The target is the ketopantoate reductase C-terminal domain-containing protein from Micrococcaceae.

Target sequence: MRPAPCLPRPAGLELAEPAVGGLNGNLVPTDVSEALDVPGVDFSIVDDVAGALWEKWVFIAAAGIVNCLFRAPVGRIIEAGGRPKILEAISETEAVAAAAGHPVSDAGHAQAVGILTQPGSAFTSSLYRDLSAGLPSEAEHILGDLAGRARSLNVPTPLLELTLIQIRAGLPA

Starting minibinder sequence: MPRRRPTTVILTIGLAFTFKDPFDPRDPRAVRRAMKRLIRAQRENARRRRGRMTARVRALLDAMERDVDAGRVVAYENPPV

Backbone model:
């Protein structure tokens, strides 16, 4: 069985030239909006595809660090006093995106904090769920590649590095 | 009753589509099928409204299909997990 597709890394993704860039801000020509409008499917313009992908990558990485390092849902980690470390995981992954030229938006940062620091939350990342079930994981694609990028950009990511050590040491040879 | 999260597909040309009837975003064949079906419906919309497609709509739909065929798509549950 083929592994499921991972969220692509912007650094390794071949980006097409934007065809919709320059659709005058928030306006979409009527012939375009009429063509794209299909029942059950909403569309939106993404002005900065690389930035949007970086934002999703660092969120998924932060969630993965938190759940994999502490091996519990977010609410349990918070109850154990882990909120400062959750905030550090968010900060260090976002610092990589910022150093790459794609700082996370204020809204994206607020969403990450809101999801990952909600008291009583049962949230678990898909990376953690796969690892806990003994399934093939995307740890190298999501976390390993981000750590490689952090090293090339001289961004310290100590929680990411600890998490990778734990995951790798737990793998069969 | 639990609500299924919508599936969003970002094309690297700068468009995102959110499907209210979700599919497994981790299955590349499901993603491709959903996008090809969508593009077909969009071509039909364009032809129906004017009898023929405008040049910019044709160019856009062709660029979308090139992204899909090349695998230059990202699919995820919205919000991501």
């Amino acid at each position: 069985m083929r592994p499921a597709p991972c969220l692509p890394r912007p650094a390794g993704l071949e980006l097409a030239e934007p065809a919709v860039g320059g659709l005058n801000g928030n306006l979409v020509p009527t012939d375009v909006s009429e063509a794209l409008d299909v029942p059950g499917v909403d569309f939106s313009i993404v002005d900065d595809v690389a930035g949007a992908l970086w934002e999703k990558w660092v969120f998924i990485a932060a969630a993965g660090i938190v759940n994999c390092l502490f091996r519990a849902p977010v609410g349990r980690i918070i109850e154990a006093g882990g909120r400062p470390k959750i905030l550090e995981a968010i900060s260090e992954t976002e610092a990589v995106a910022a150093a790459a030229g794609h700082p996370v938006s204020d809204a994206g940062h607020a969403q990450a904090v809101g999801i990952l620091t909600q008291p009583g939350s049962a949230f678990t990342s898909s990376l953690y769920r796969d690892l806990s079930a003994g399934l093939p994981s995307e740890a190298e694609h999501i976390l390993g590649d981000l750590a490689g990028r952090a090293r090339s950009l001289n961004v310290p990511t100590p929680l990411l590095e600890l998490t990778l050590i734990q995951i790798r040491a737990g793998l069969p040879a | 009753m639990p609500r299924r999260r919508p599936t969003t597909v970002i094309l690297t040309i700068g468009l995102a589509f959110t499907f209210k009837d979700p599919f497994d975003p981790r299955d590349p064949r499901a993603v491709r099928r959903a996008m090809k079906r969508l593009i077909r419906a969009q071509r039909e919309n364009a032809r129906r409204r004017r009898g023929r497609m405008t040049a910019r709509v044709r160019a856009l739909l062709d660029a979308m299909e090139r992204d899909v065929d090349a695998g230059r798509v990202v699919a995820y549950e919205n919000p991501p997990v």

All structures and effects on binding described here come from computational prediction, not from experiment.

## Design 1

T18W+K20R+A75V is predicted to bind worse than the starting binder, which remains the reference. Binder positions 18 and 20 keep their backbone hydrogen bonds to target D42 and G40, and arginine preserves the lysine's salt bridge to D42. The tryptophan lies against this same aspartate, plausibly a poor partner for a large aromatic ring. Binder position 75 makes no lasting contact before or after.

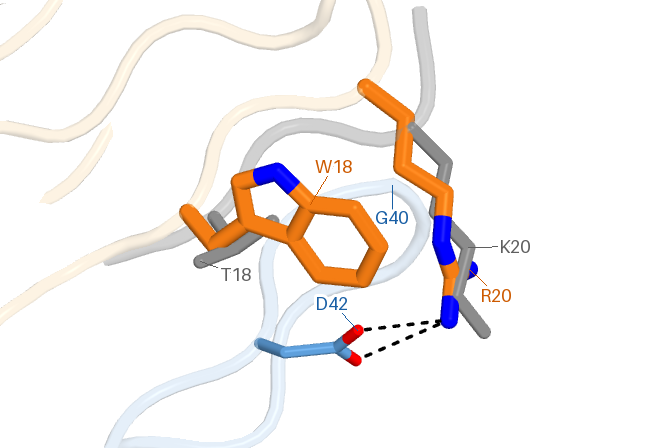
T18W and K20R beside target G40 and D42, with old side chains in gray, new ones in orange and target residues in blue. Here and below, any dashes link polar atoms that lie close in one sampled model; a bond that most other predictions lack is treated as absent in the text.

## Design 2

T12R+R49H+V74W is a better predicted binder and becomes the reference. In the binder's third strand, W74 retains the valine's contact with target L53 and touches P5 instead of P8. Loop residue 12 moves from target L13 and L15 to lie against A16 and E17, while helical residue 49 stays on target E34. A larger hydrophobic surface at 74 and a positive charge near E17 may both help, but neither is isolated.

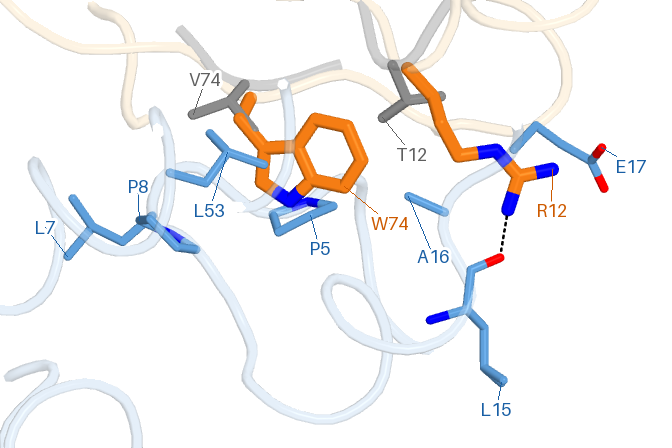
T12R and V74W with target P5, P8, A16, E17 and L53.

## Design 3

F17L+F19Y+K20H+A75I is predicted to be strongly deleterious and is dropped. In the binder's second strand, L17 still meets target V41 and F43, and Y19 still meets V41. Binder H20 adds a hydrogen bond to target D42, while position 75 loses only marginal contacts. These modest differences do not explain the size of the loss.

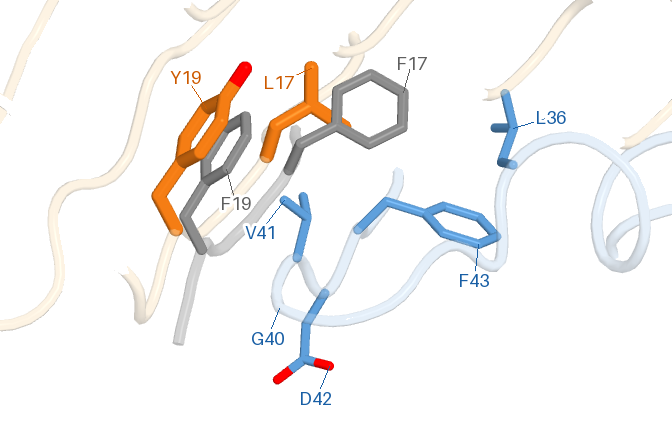
F17L and F19Y near target L36, V41 and F43.

## Design 4

D27N+L61M+A75D gives a poorer predicted binder, leaving the reference unchanged. Binder D75 gains a salt bridge and a backbone hydrogen bond to target K56, while positions 27 and 61 remain peripheral. Elsewhere, binder N45 loses its hydrogen bond to target A35. The new charge pair may not repay the cost of removing water from the aspartate.

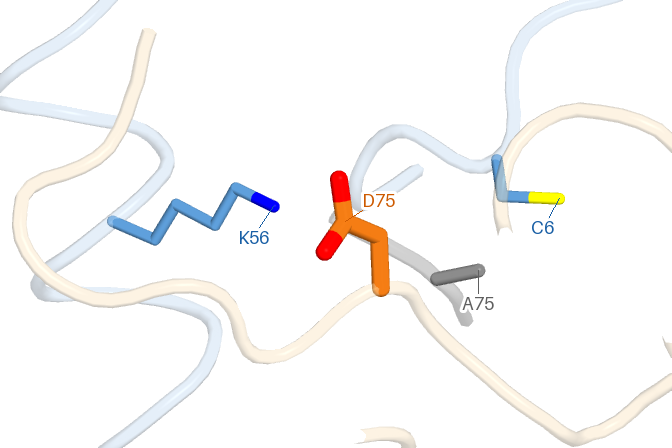
A75D with target C6 and K56.

## Design 5

L15R+H49R+Y76F is predicted to be neutral and is not carried forward. Binder strand residue 15 gives up target L36 but contacts F43 and hydrogen bonds to the V20 backbone. Arginine's long aliphatic stem may stand in for leucine while its tip finds a polar partner. Binder F76 keeps target K56 and adds L7, and residue 49 stays against target E34.

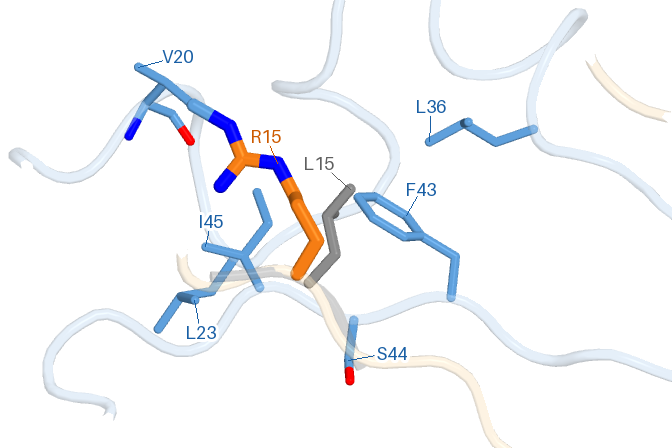
L15R among target V20, L23, L36 and F43.

## Design 6

With D27M+M64R+A75D, the design is predicted to bind far worse, and the reference stands. No reliable arrangement of the complex emerges, so the new contacts are unknown. In the reference, M64 of the binder's second helix rests on target L36. A charge at this hydrophobic spot may be costly, although the other replacements could contribute.

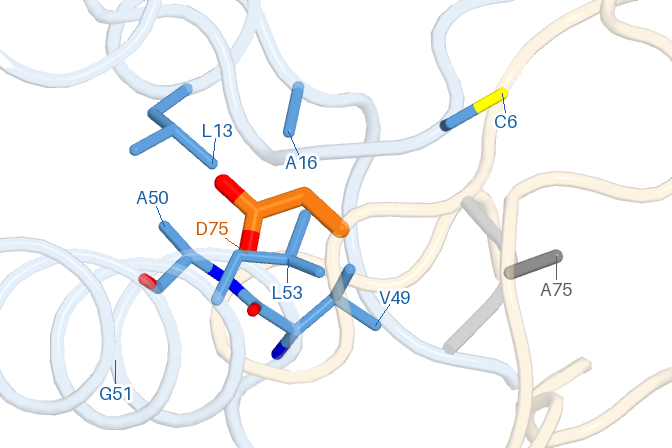
A75D laid onto the reference pose, near target C6, L13 and L53.

## Design 7

I13F+P25L+N45V+T54K is predicted to be deleterious and is set aside. Binder F13 gains contact with target V20, but the pose shifts. Valine at 45, in the first helix, cannot make the asparagine's hydrogen bonds to the backbone of target A35 and D37. Loop residue 54 also loses its bond to target D31, suggesting that the added packing does not offset these polar losses.

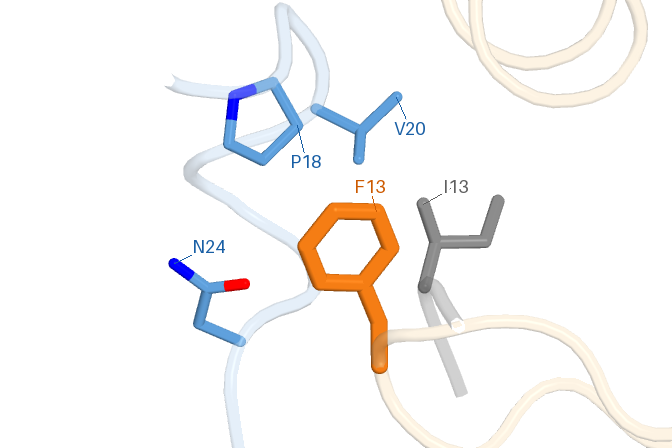
I13F near target P18, V20 and N24, with the old binder laid onto the new pose.

## Design 8

F19M+P28R+Q42D+L61F is a much poorer predicted binder and is not retained. Its placement on the target is uncertain. In the reference, binder F19 contacts target V41, binder P28 contacts target P3 and A4, and binder Q42 hydrogen bonds to the target L36 backbone. Aspartate is shorter than glutamine and cannot donate to a backbone carbonyl, one possible cause among several.

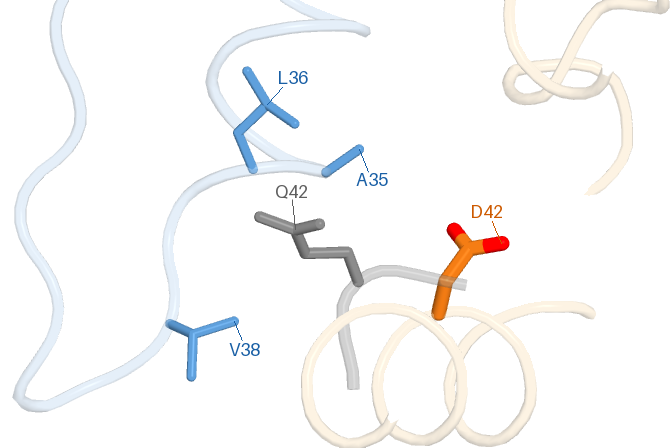
Q42D laid onto the reference pose, beside target A35, L36 and V38.

## Design 9

I13M+F17M+R26Y+V81Q is predicted to bind better and becomes the reference. Binder loop residue 26 trades a salt bridge with target D130 and contact with C6 for packing against L7, E138 and I142 and a hydrogen bond to S126. Tyrosine's ring and hydroxyl appear suited to this mixed surface. Binder M17 keeps target V41 and F43 and adds L36, so it may share the credit. Binder positions 13 and 81 make little or no contact.

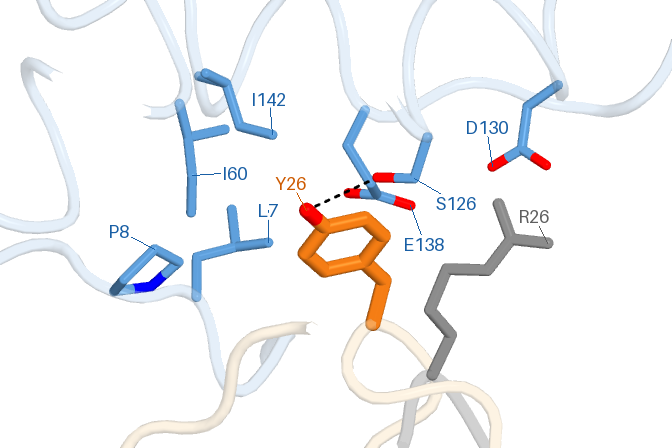
R26Y with target L7, S126, D130, E138 and I142.

## Design 10

Predicted binding is far worse for R4V+A16V+N45P+R56K, which is discarded. Binder V16 keeps its strand pairing and adds contact with target V46, but the pose shifts. Binder positions 4 and 56 lose salt bridges to target D130 and D31, respectively. Proline at 45 removes the hydrogen bonds to the target backbone at E34, A35 and D37 and may also distort the helix.

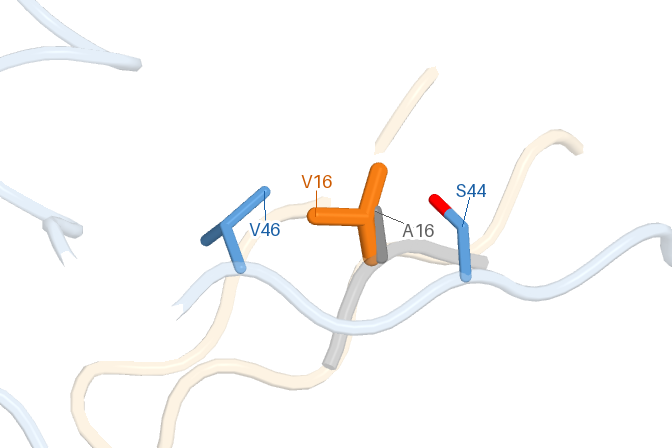
A16V beside target S44 and V46.

## Design 11

I10T+G14V+L15E+N45S is predicted to be strongly deleterious, so the reference is kept. The complex cannot be modelled with confidence. In the reference, binder I10 contacts target L53, binder L15 contacts target L23 and L36, and binder G14 pairs with the target V46 backbone. Polar side chains could weaken the hydrophobic contacts, and valine could crowd the paired strands.

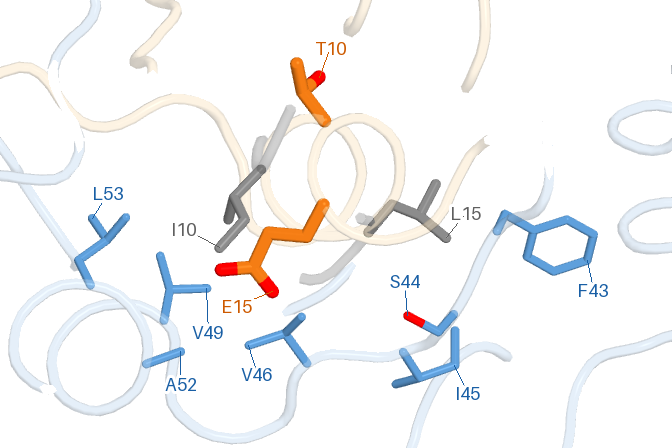
L15E and I10T laid onto the reference pose, near target F43, I45, V49 and L53.

## Design 12

K20E+R29M+A46R+A75E is predicted to bind much worse and is dropped. With no dependable pose, only the old contacts offer clues. Binder K20 forms a salt bridge with target D42, which glutamate would probably repel. Binder A75 pairs with the target C6 backbone, where a larger charged residue may fit poorly. Binder positions 29 and 46 only graze the target.

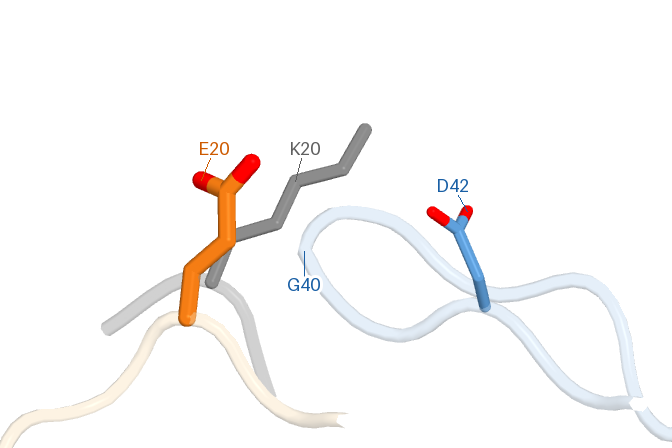
K20E laid onto the reference pose, beside target G40 and D42.

## Design 13

L38V+Q42S+E77Q yields a far poorer predicted binder and is not adopted. In the binder's first helix, V38 still reaches target V41. Binder S42 bonds to the target backbone at A35 instead of L36, but loses the glutamine's packing against both residues and target V38. Binder Q77 forfeits the salt bridge to target R129. Either loss could matter.

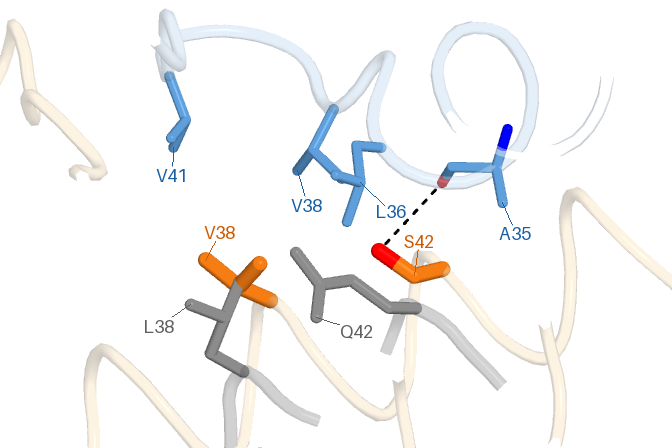
Q42S and L38V with target A35, L36, V38 and V41.

## Design 14

A16L+V57L+E77Y is predicted to bind far worse, and the reference holds. Binder L16 keeps its backbone pairing, while L57 in the second helix loses contact with target D31. Binder Y77 gives up the target R129 salt bridge and lies against E138. It may disturb binder Y26, which loses target I142 and switches its hydrogen bond from S126 to E138.

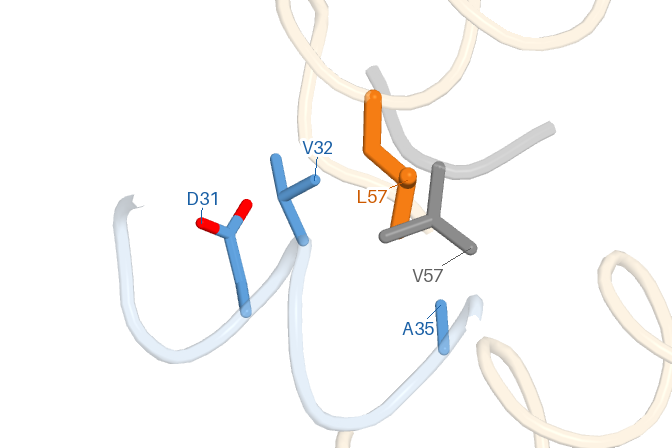
V57L beside target D31, V32 and A35.

## Design 15

R4K+P25M+W74Q+Y76E is predicted to be highly deleterious and is set aside. In the reference, binder W74 contacts target L7, P8, L13 and L53, and binder Y76 contacts target P8 and K56. The design adopts a different pose, with these positions near target E138 and H141 and binder K4 out of contact. Removing both aromatic rings plausibly releases the third strand from its largely hydrophobic site.

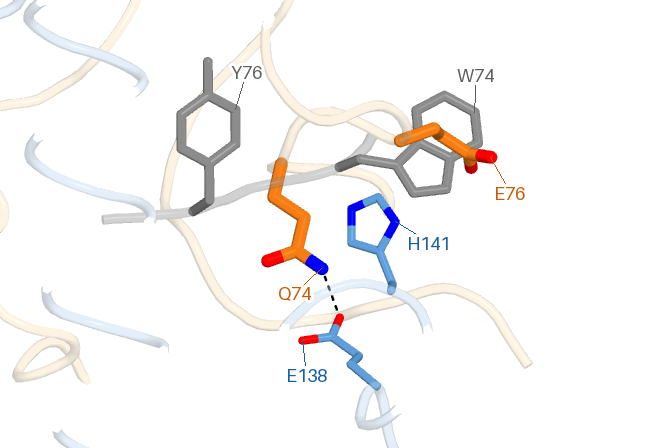
W74Q and Y76E with target E138 and H141, the old binder laid onto the new pose.

## Design 16

M13A+T54S+E77L is a much poorer predicted binder and is not kept. Binder position 13 remains marginal, and S54 preserves the hydrogen bond to target D31 but not the threonine's packing. Leucine at 77 cannot form the salt bridge to target R129, and binder Y26 loses contact with target E138 and I142. The parallel with designs 13 and 14 suggests a role for binder E77, although it is never replaced alone.

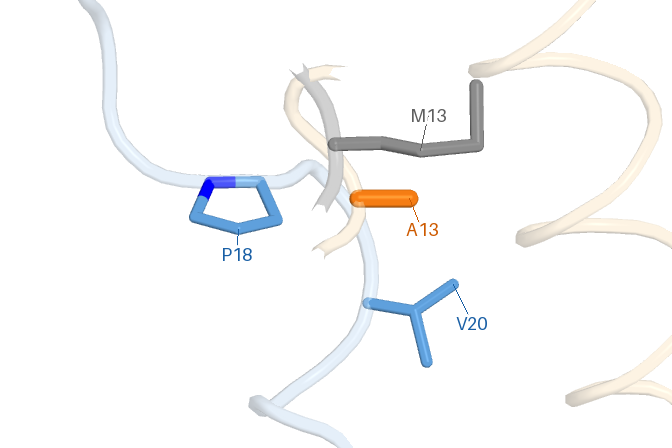
M13A near target P18 and V20.

## Design 17

M17F+Y26R+Q42A+P80F is predicted to bind worse, leaving the reference in place. Binder R26 regains the target D130 salt bridge at the expense of all the tyrosine's contacts, and binder A42 loses the hydrogen bond to target L36 and most of its packing. These are likelier causes than binder F17, which keeps the methionine's partners, or F80, which keeps target I115 and exchanges F123 for Q111.

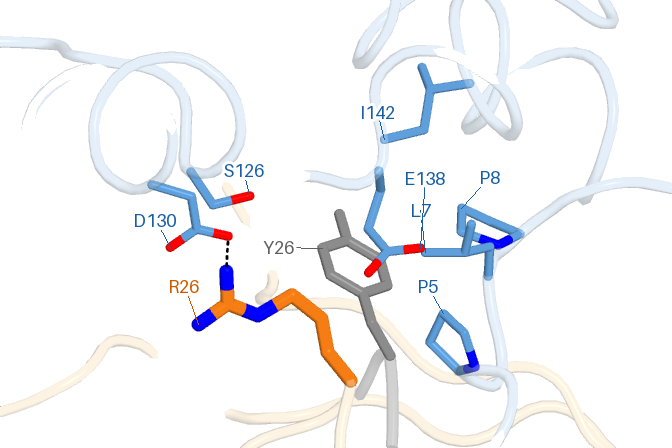
Y26R with target L7, S126, D130, E138 and I142.

## Final design and target preferences

Design 9 is the best overall and is predicted to bind far better than the starting binder. It carries T12R+I13M+F17M+R26Y+R49H+V74W+V81Q, and its interface is modelled with confidence.

Final sequence: MPRRRPTTVILRMGLAMTFKDPFDPYDPRAVRRAMKRLIRAQRENARRHRGRMTARVRALLDAMERDVDAGRVWAYENPPQ

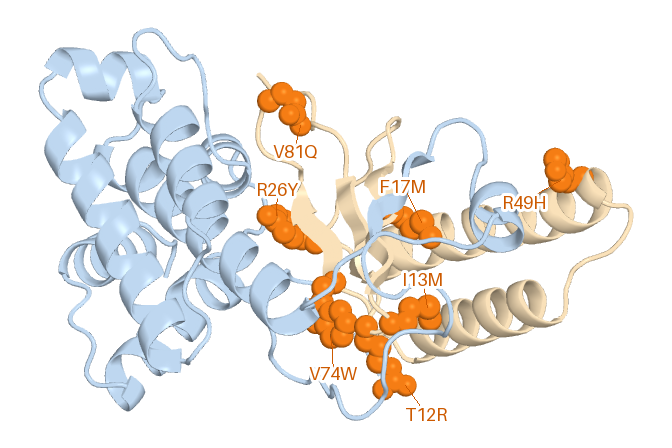
The final complex, with the target in pale blue, the binder in pale orange and side chains that differ from the start as orange spheres.

Because replacements always come in groups, preferences at single positions are inferences. The predictions favor a binder strand whose residues 14, 16, 18 and 20 pair with the target backbone at V46, S44, D42 and G40. Between them, hydrophobic binder L15, M17 and F19 cover target L23, L36, V41 and F43, although arginine at 15 is tolerated in one combination.

The predictions also favor aromatic binder residues: tryptophan at 74 against target L7, P8, L13 and L53, a ring at 76 beside target K56, and tyrosine at 26 between target L7, S126 and I142. Binder Q42 and N45 supply amides that bond to the target backbone from E34 to D37, and binder T54 offers a hydroxyl to target D31. Complementary charges pair binder K20 with target D42, binder R56 with target D31, and binder E77 with target R129.

On this predicted evidence, the changes to avoid are removing the acid at binder position 77, shortening the side chain at 42, replacing the amide at 45, and exchanging the rings at 74 and 76 for polar side chains. Acids at 15 or 20, and anything larger than alanine at 75, likewise appear only in poorer predicted binders.